# Interface replacements in a nanobody modelled against a DUF86 domain-containing protein

Target, a DUF86 domain-containing protein from Pseudomonadota: MPSRPPRHDPADCLTDIIDNAERIERYLAGMDRAAFEADGRTRDAVERCVERVCEAVHRLGDRAEALMPGDPWGDIRGTGNRLRHAYDRVDPDVIWAAARHEVPALAADARRALERLEDSDSDGG

Starting nanobody (VHH): DVQLQASGGGSVQAGGSLRLSCVASQNIDRFYALGWYRQVPGSQRERVALIIRSYPTYAGSVEGRFTISRDNAKNSIYLQMNNLKPEDSAVYYCRAHRKRVYWGQGTQVTVSS

Predicted starting complex, target first:
Amino acid sequence: MPSRPPRHDPADCLTDIIDNAERIERYLAGMDRAAFEADGRTRDAVERCVERVCEAVHRLGDRAEALMPGDPWGDIRGTGNRLRHAYDRVDPDVIWAAARHEVPALAADARRALERLEDSDSDGG
Amino acid sequence: DVQLQASGGGSVQAGGSLRLSCVASQNIDRFYALGWYRQVPGSQRERVALIIRSYPTYAGSVEGRFTISRDNAKNSIYLQMNNLKPEDSAVYYCRAHRKRVYWGQGTQVTVSS
Repeated sequence: MPSRPPRHDPADCLTDIIDNAERIERYLAGMDRAAFEADGRTRDAVERCVERVCEAVHRLGDRAEALMPGDPWGDIRGTGNRLRHAYDRVDPDVIWAAARHEVPALAADARRALERLEDSDSDGG
Repeated sequence: DVQLQASGGGSVQAGGSLRLSCVASQNIDRFYALGWYRQVPGSQRERVALIIRSYPTYAGSVEGRFTISRDNAKNSIYLQMNNLKPEDSAVYYCRAHRKRVYWGQGTQVTVSS
């Protein structure tokens, strides 16, 4: 078997989570659930951002729990797999819930993780 | 590898304003964290403002008076300093972080009573 995939820099993964959460927030500004379901362009864009968040969590691997303890998404990795491999359309309710609740919460944890990394660095000049 | 050029310091009376600029030699979107630190002689550098992507945080002593911002198109980071006080007098350094830390050379801010 070939060697296992190289590990990604955790700060890059945390940054991807934050950046995609920001895109989702902009895309959904002023939009309720019914408007979201009716707007296929926004649904596709938001779904892609949710997928990228899940991919970033996947790249973090087992480090995700260490960096973001108490993550409210116990099965984020499974969600990413469903999005990547679905033969059927993913339920818009699942995407909406992730975009409105799970992704923003995860992004807040990712920001705190990056802040902790900055706090632990030597700042001496 | 990466150079940071800080400018905009100077002398101002208490209650005045200054805007510090820091220009990077590379695209600043690459950095996880950008910040402004300050140092008075005989003391360690202290963090004044930190921006993680688009999310700023501030030292309590400057909150409400200072604003950190970034302009990716100009590869620049700014610190808008309003309602300046004599205790804000220091050398101000910009800082950028991805894998390693990069510092600017500093710019002097002097606030007189």

Numbering is sequential along each chain and follows no antibody scheme. The site spans two helical stretches of the target, A11 to E22 and R111 to S122, plus the loop residue D9. It is largely acidic, with nonpolar surface at A11, I18, L114 and L117. All structures here are predicted, and every effect is computed at the modelled interface rather than measured.

Replacements are in the nanobody. Each candidate is built on and compared with the current lead, initially the starting sequence.

## Candidate 1: Y55F, H97W, V101L

With Y55F, H97W and V101L, predicted affinity decreases sharply, and no reliable complex emerges. In the lead, Y55 in CDR2 packs against target I18, E22 and R111 and hydrogen-bonds to E22, a bond phenylalanine's side chain cannot make. In CDR3, H97 hydrogen-bonds to target E118 and D121, while V101 only grazes D121.

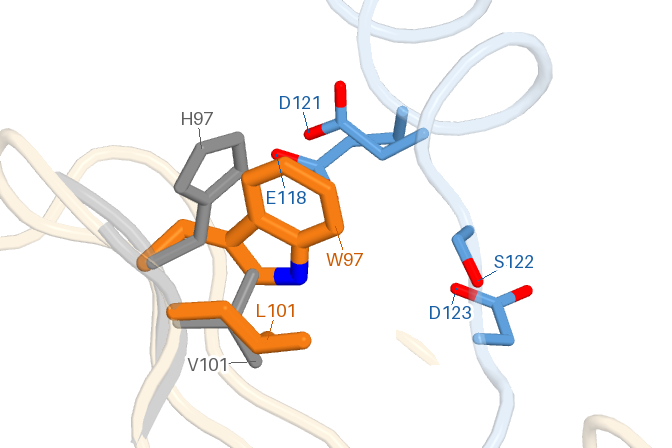
H97W and V101L overlaid on the lead's pose near target E118, D121 and S122, with old side chains gray, new ones orange and target residues blue. Dashes in these pictures mark polar contacts in a single prediction; the description keeps to bonds found in a majority of the models.

## Candidate 2: H97W, V101L

H97W and V101L also give a large decrease in predicted affinity, again without a dependable pose. Y55 is retained, so the two CDR3 enlargements suffice for the loss. They may crowd the area around target D121, although neither is tested alone.

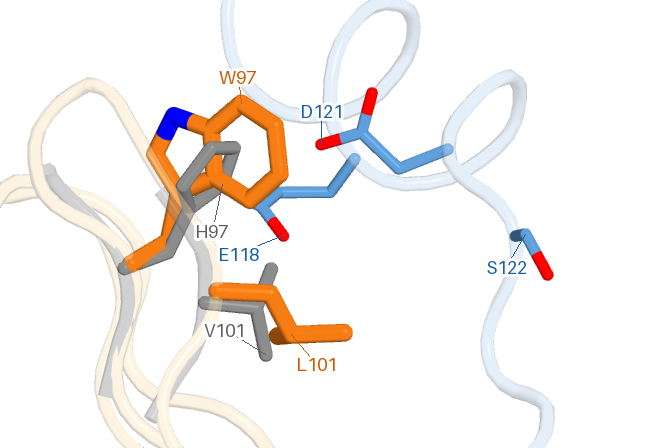
H97W and V101L overlaid on the lead's pose near target E118, D121 and S122.

## Candidate 3: A33S, Y55F, H97W

Predicted affinity increases greatly with A33S, Y55F and H97W, and this becomes the current lead. In CDR1, A33 merely packed against target E118, whereas serine hydrogen-bonds to it. W97 gives up histidine's bond to E118 but keeps one to D121, and its larger ring extends the packing to target L114 and L117. F55 retains only the R111 contact.

Nearby, the binder's S54 gains a backbone hydrogen bond to target E22, and its R95 gains packing on E118 and a hydrogen bond to S122. This candidate differs from candidate 1 at both 33 and 101, so no single replacement can take the credit.

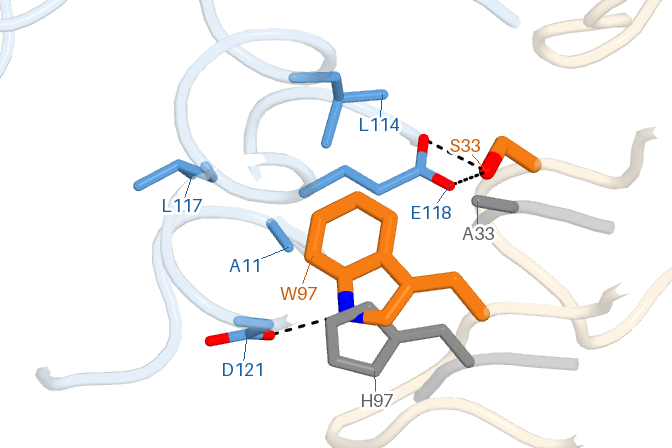
H97W and A33S with target L114, L117, E118 and D121.

## Candidate 4: Y32D, R53H

Combining Y32D and R53H decreases predicted affinity steeply and leaves the pose uncertain. Y32 in CDR1 packs on target A11 and D12 and hydrogen-bonds to D12, which aspartate would probably repel. R53 in CDR2 lies along target T15 and I18 and forms a salt bridge with D19, a poor job for the shorter, mostly neutral histidine.

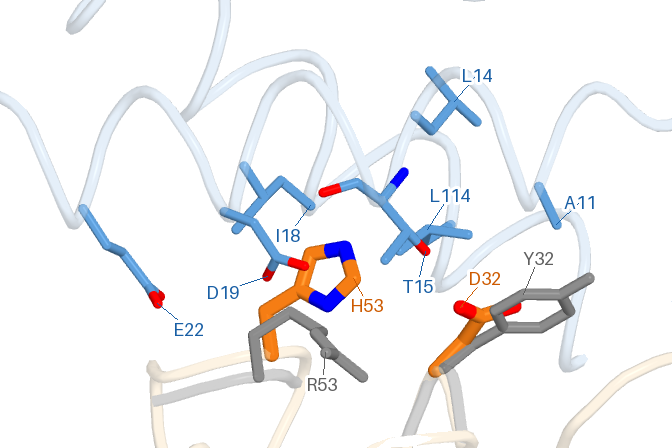
Y32D and R53H overlaid on the lead's pose near target A11, T15, I18 and D19.

## Candidate 5: S33D, F55Y

S33D and F55Y bring a large decrease in predicted affinity, with no trustworthy pose. F55Y restores the starting residue beside target R111. Aspartate is the likelier problem, since it puts a negative charge where serine donated a hydrogen bond to target E118.

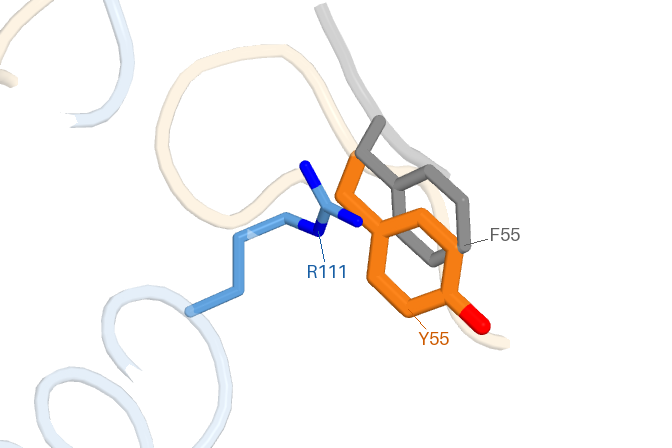
F55Y overlaid on the lead's pose beside target R111.

## Candidate 6: S54K, W97Y, K99R

For S54K, W97Y and K99R, predicted affinity decreases markedly. K54 trades serine's hydrogen bonds to target E22 for a salt bridge with E25. Y97 still bonds to target D121 but loses L114 and L117, while R99 in CDR3 preserves lysine's salt bridges to target D9 and D12. The binder also loses R53's packing on T15 and R98's salt bridge to D12. Extra positive charge apparently does not offset these losses.

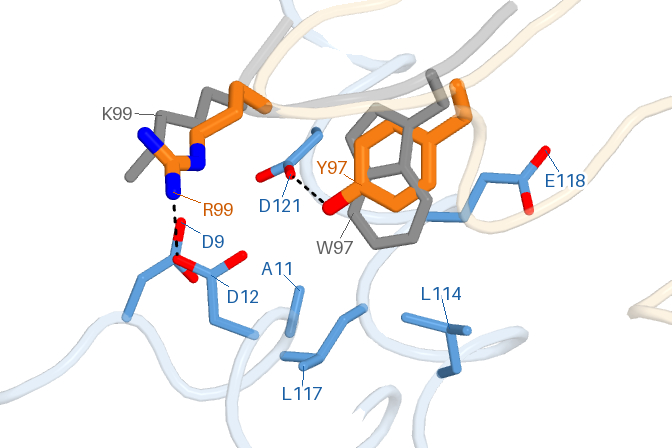
W97Y and K99R with target D9, D12, L114, L117, E118 and D121.

## Candidate 7: Y32L, F55N, W97F

Y32L, F55N and W97F decrease predicted affinity heavily, and the model finds no convincing arrangement. L32 and F97 lack the donors that bonded to target D12 and D121, and N55 removes the ring against target R111. Any of these could contribute.

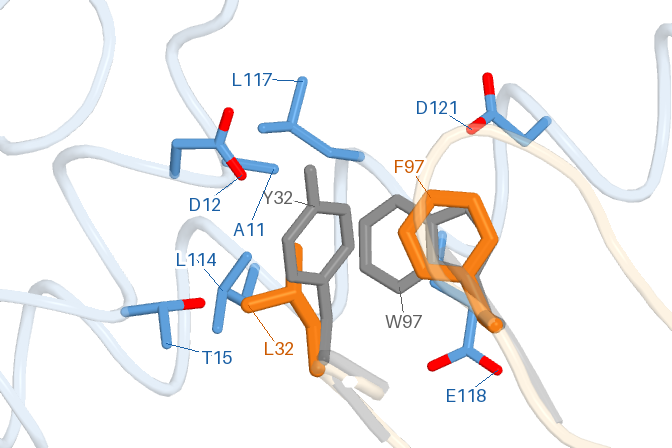
W97F and Y32L overlaid on the lead's pose near target A11, D12, L117 and D121.

## Candidate 8: W97Y, V101L

With W97Y and V101L, predicted affinity increases, and the pair is carried forward into the current lead. Y97 gives up target L114 but packs on L117, E118 and D121 and keeps the hydrogen bond to D121. L101 packs against target S122, which valine scarcely reached.

Both replacements appeared in earlier losing candidates, so their value seems to depend on context. Leucine may fit better beside tyrosine than beside the bulkier tryptophan.

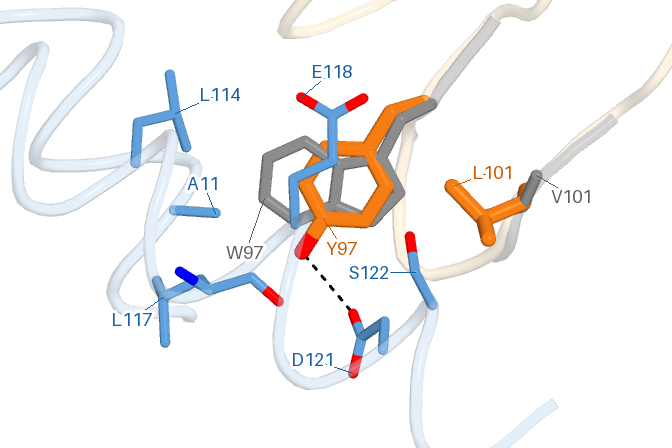
W97Y and V101L with target L114, L117, E118, D121 and S122.

## Candidate 9: F55S, Y97G

Predicted affinity decreases greatly with F55S and Y97G. S55 still contacts target R111, but G97 only brushes E118, losing the packing on L117 and D121 and the hydrogen bond. The binder's R95 loses its E118 packing and S122 bond while gaining a salt bridge to D119, and Y32 shifts its packing from target D12 to T15. The missing ring at 97 plausibly explains much of the decrease.

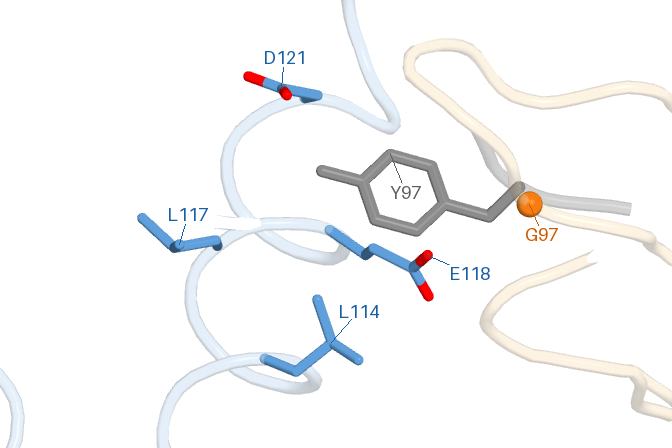
Y97G with target L114, L117, E118 and D121.

## Candidate 10: Y32V, Y97Q

Y32V and Y97Q produce a steep decrease in predicted affinity and no reliable pose. Y32 in this lead covers target A11, D12 and L114, and valine is much shorter and cannot bond to D12. Glutamine can donate a hydrogen bond but lacks the flat ring that lay against target L117, E118 and D121.

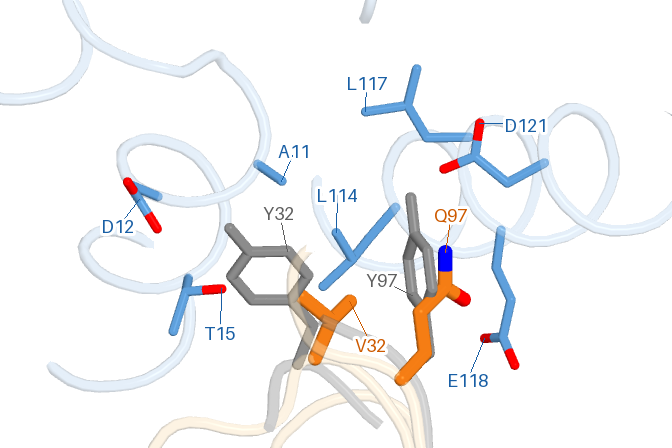
Y32V and Y97Q overlaid on the lead's pose near target A11, D12, L114, L117 and D121.

## Candidate 11: S33N, K99Y

After S33N and K99Y, predicted affinity decreases sharply and the binder's placement is uncertain. Tyrosine cannot reproduce K99's salt bridges with target D9 and D12. Asparagine remains polar but may be too large for serine's place against target E118.

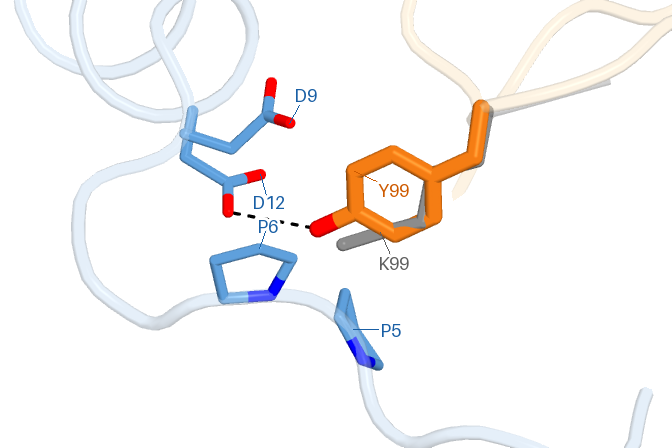
K99Y with target P5, P6, D9 and D12.

## Candidate 12: Y32F, I52Y, Y97E

Together, Y32F, I52Y and Y97E decrease predicted affinity greatly, with no credible pose. F32 lacks the hydroxyl for target D12, and Y52 adds bulk in CDR2 where isoleucine packed on target R111. E97 would probably be repelled by target E118 and D121.

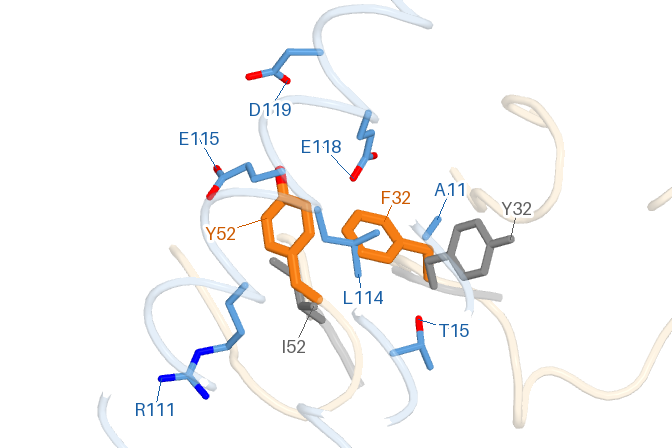
Y32F and I52Y overlaid on the lead's pose near target A11, R111, L114 and E115.

## Candidate 13: Y32I, R53K

Y32I with R53K gives a large decrease in predicted affinity and no dependable complex. Isoleucine cannot hydrogen-bond to target D12. Lysine keeps the charge facing target D19 but may not match arginine's reach or its packing on T15 and I18. The two effects cannot be separated.

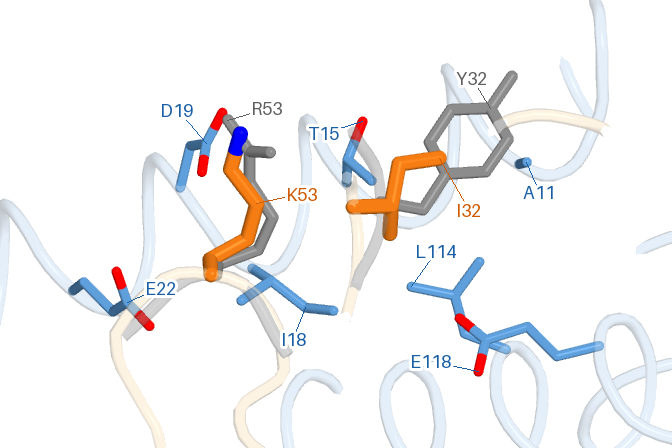
Y32I and R53K with target A11, T15, I18, D19 and L114.

## Candidate 14: I52F, Y97D

Predicted affinity decreases steeply with I52F and Y97D, and the pose is unresolved. Phenylalanine may crowd target R111, where isoleucine packed. Aspartate replaces the ring and hydrogen-bond donor at 97 with a negative charge beside target E118 and D121.

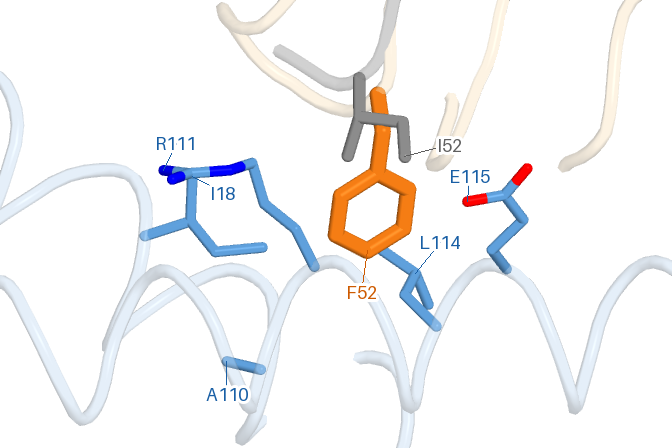
I52F overlaid on the lead's pose near target I18, R111, L114 and E115.

## Candidate 15: L50K, S54Y, R95Y

With L50K, S54Y and R95Y, predicted affinity decreases. In CDR2, L50 packed on target E115, whereas lysine forms salt bridges with E115 and E118. However, Y54 hardly contacts target E22, to which serine hydrogen-bonded. Y95 makes only a hydrogen bond to E118, losing arginine's salt bridge, packing and S122 bond, and framework R47 loses its bridge to target D119. These losses seem to outweigh the new ion pairs.

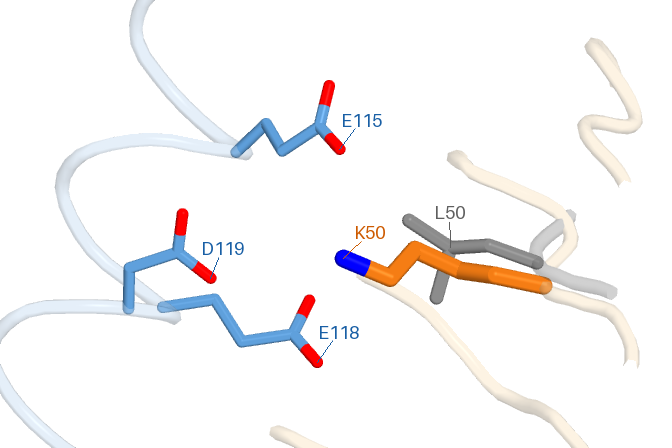
L50K with target E115, E118 and D119.

## Candidate 16: S33N, F55D

S33N and F55D decrease predicted affinity sharply, leaving no reliable pose. Aspartate could in principle pair with target R111, but it removes the ring packed there. Asparagine again enlarges the residue facing target E118, consistent with limited room at 33.

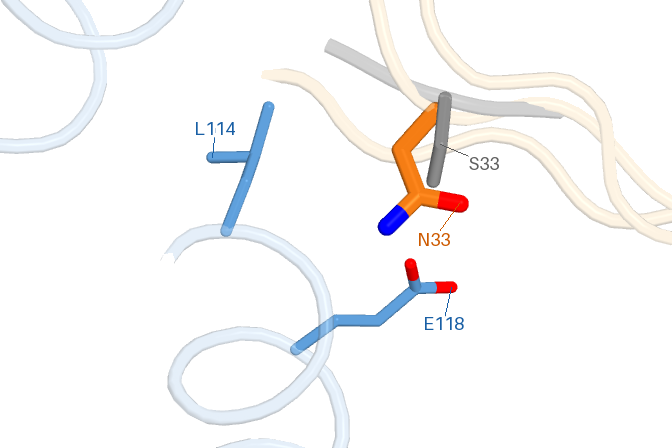
S33N overlaid on the lead's pose near target L114 and E118.

## Candidate 17: S33R, L50V

S33R and L50V cause a large decrease in predicted affinity, without a convincing complex. Arginine complements the charge of target E118 but may be too bulky for serine's place. Valine shortens the side chain that packed on target E115.

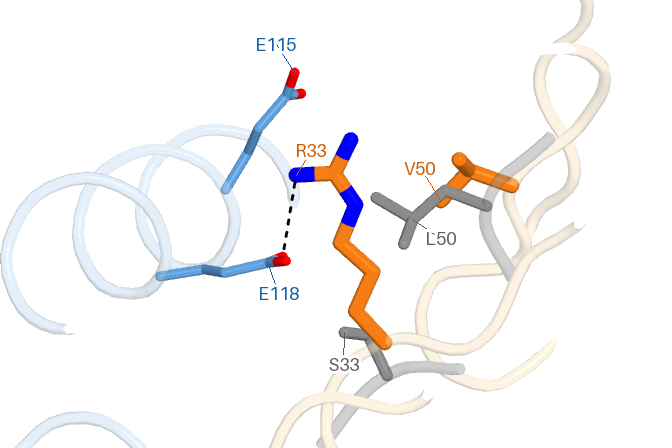
S33R and L50V with target E115 and E118.

## The resulting complex

Candidate 8 is the best design overall, carrying A33S, Y55F, H97Y and V101L. Its interface is confidently modelled, and its predicted affinity is far above the starting nanobody's.

Final nanobody: DVQLQASGGGSVQAGGSLRLSCVASQNIDRFYSLGWYRQVPGSQRERVALIIRSFPTYAGSVEGRFTISRDNAKNSIYLQMNNLKPEDSAVYYCRAYRKRLYWGQGTQVTVSS

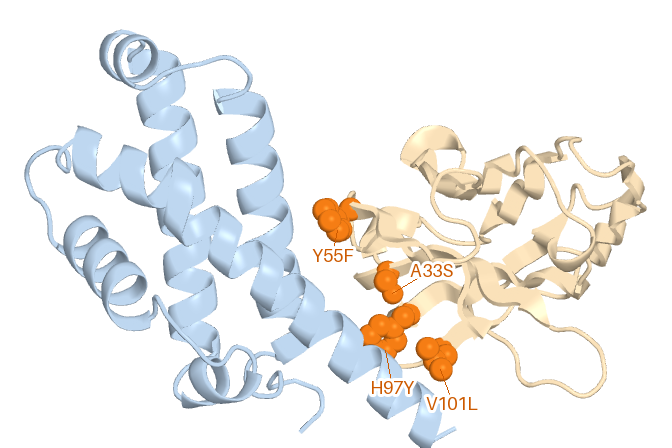
The whole complex, with the target pale blue, the binder pale orange and side chains that differ from the start as orange spheres.

## What the predictions favor

The predictions favor aromatic side chains that also donate hydrogen bonds at binder positions 32 and 97. Y32 covers target A11 and L114 and bonds to D12, while Y97 covers L117 and E118 and bonds to D121. Small hydrogen-bonding residues suit positions 33 and 54, with serines facing target E118 and E22.

Positive charges meet the target's acids: binder R47 with E115 and D119, R53 with D19, R95 with E118, and K99 with D9 and D12. Nonpolar packing completes the interface, with binder I52 and F55 on target R111, L50 on E115 and L101 on S122.

The predictions disfavor acidic residues at 32, 33 and 97, loss of the ring or donor at 32 and 97, and larger side chains at 33, 52 and 54. New salt bridges do not appear to repay the loss of established contacts. Because every candidate combines replacements, these position-level preferences remain inferences.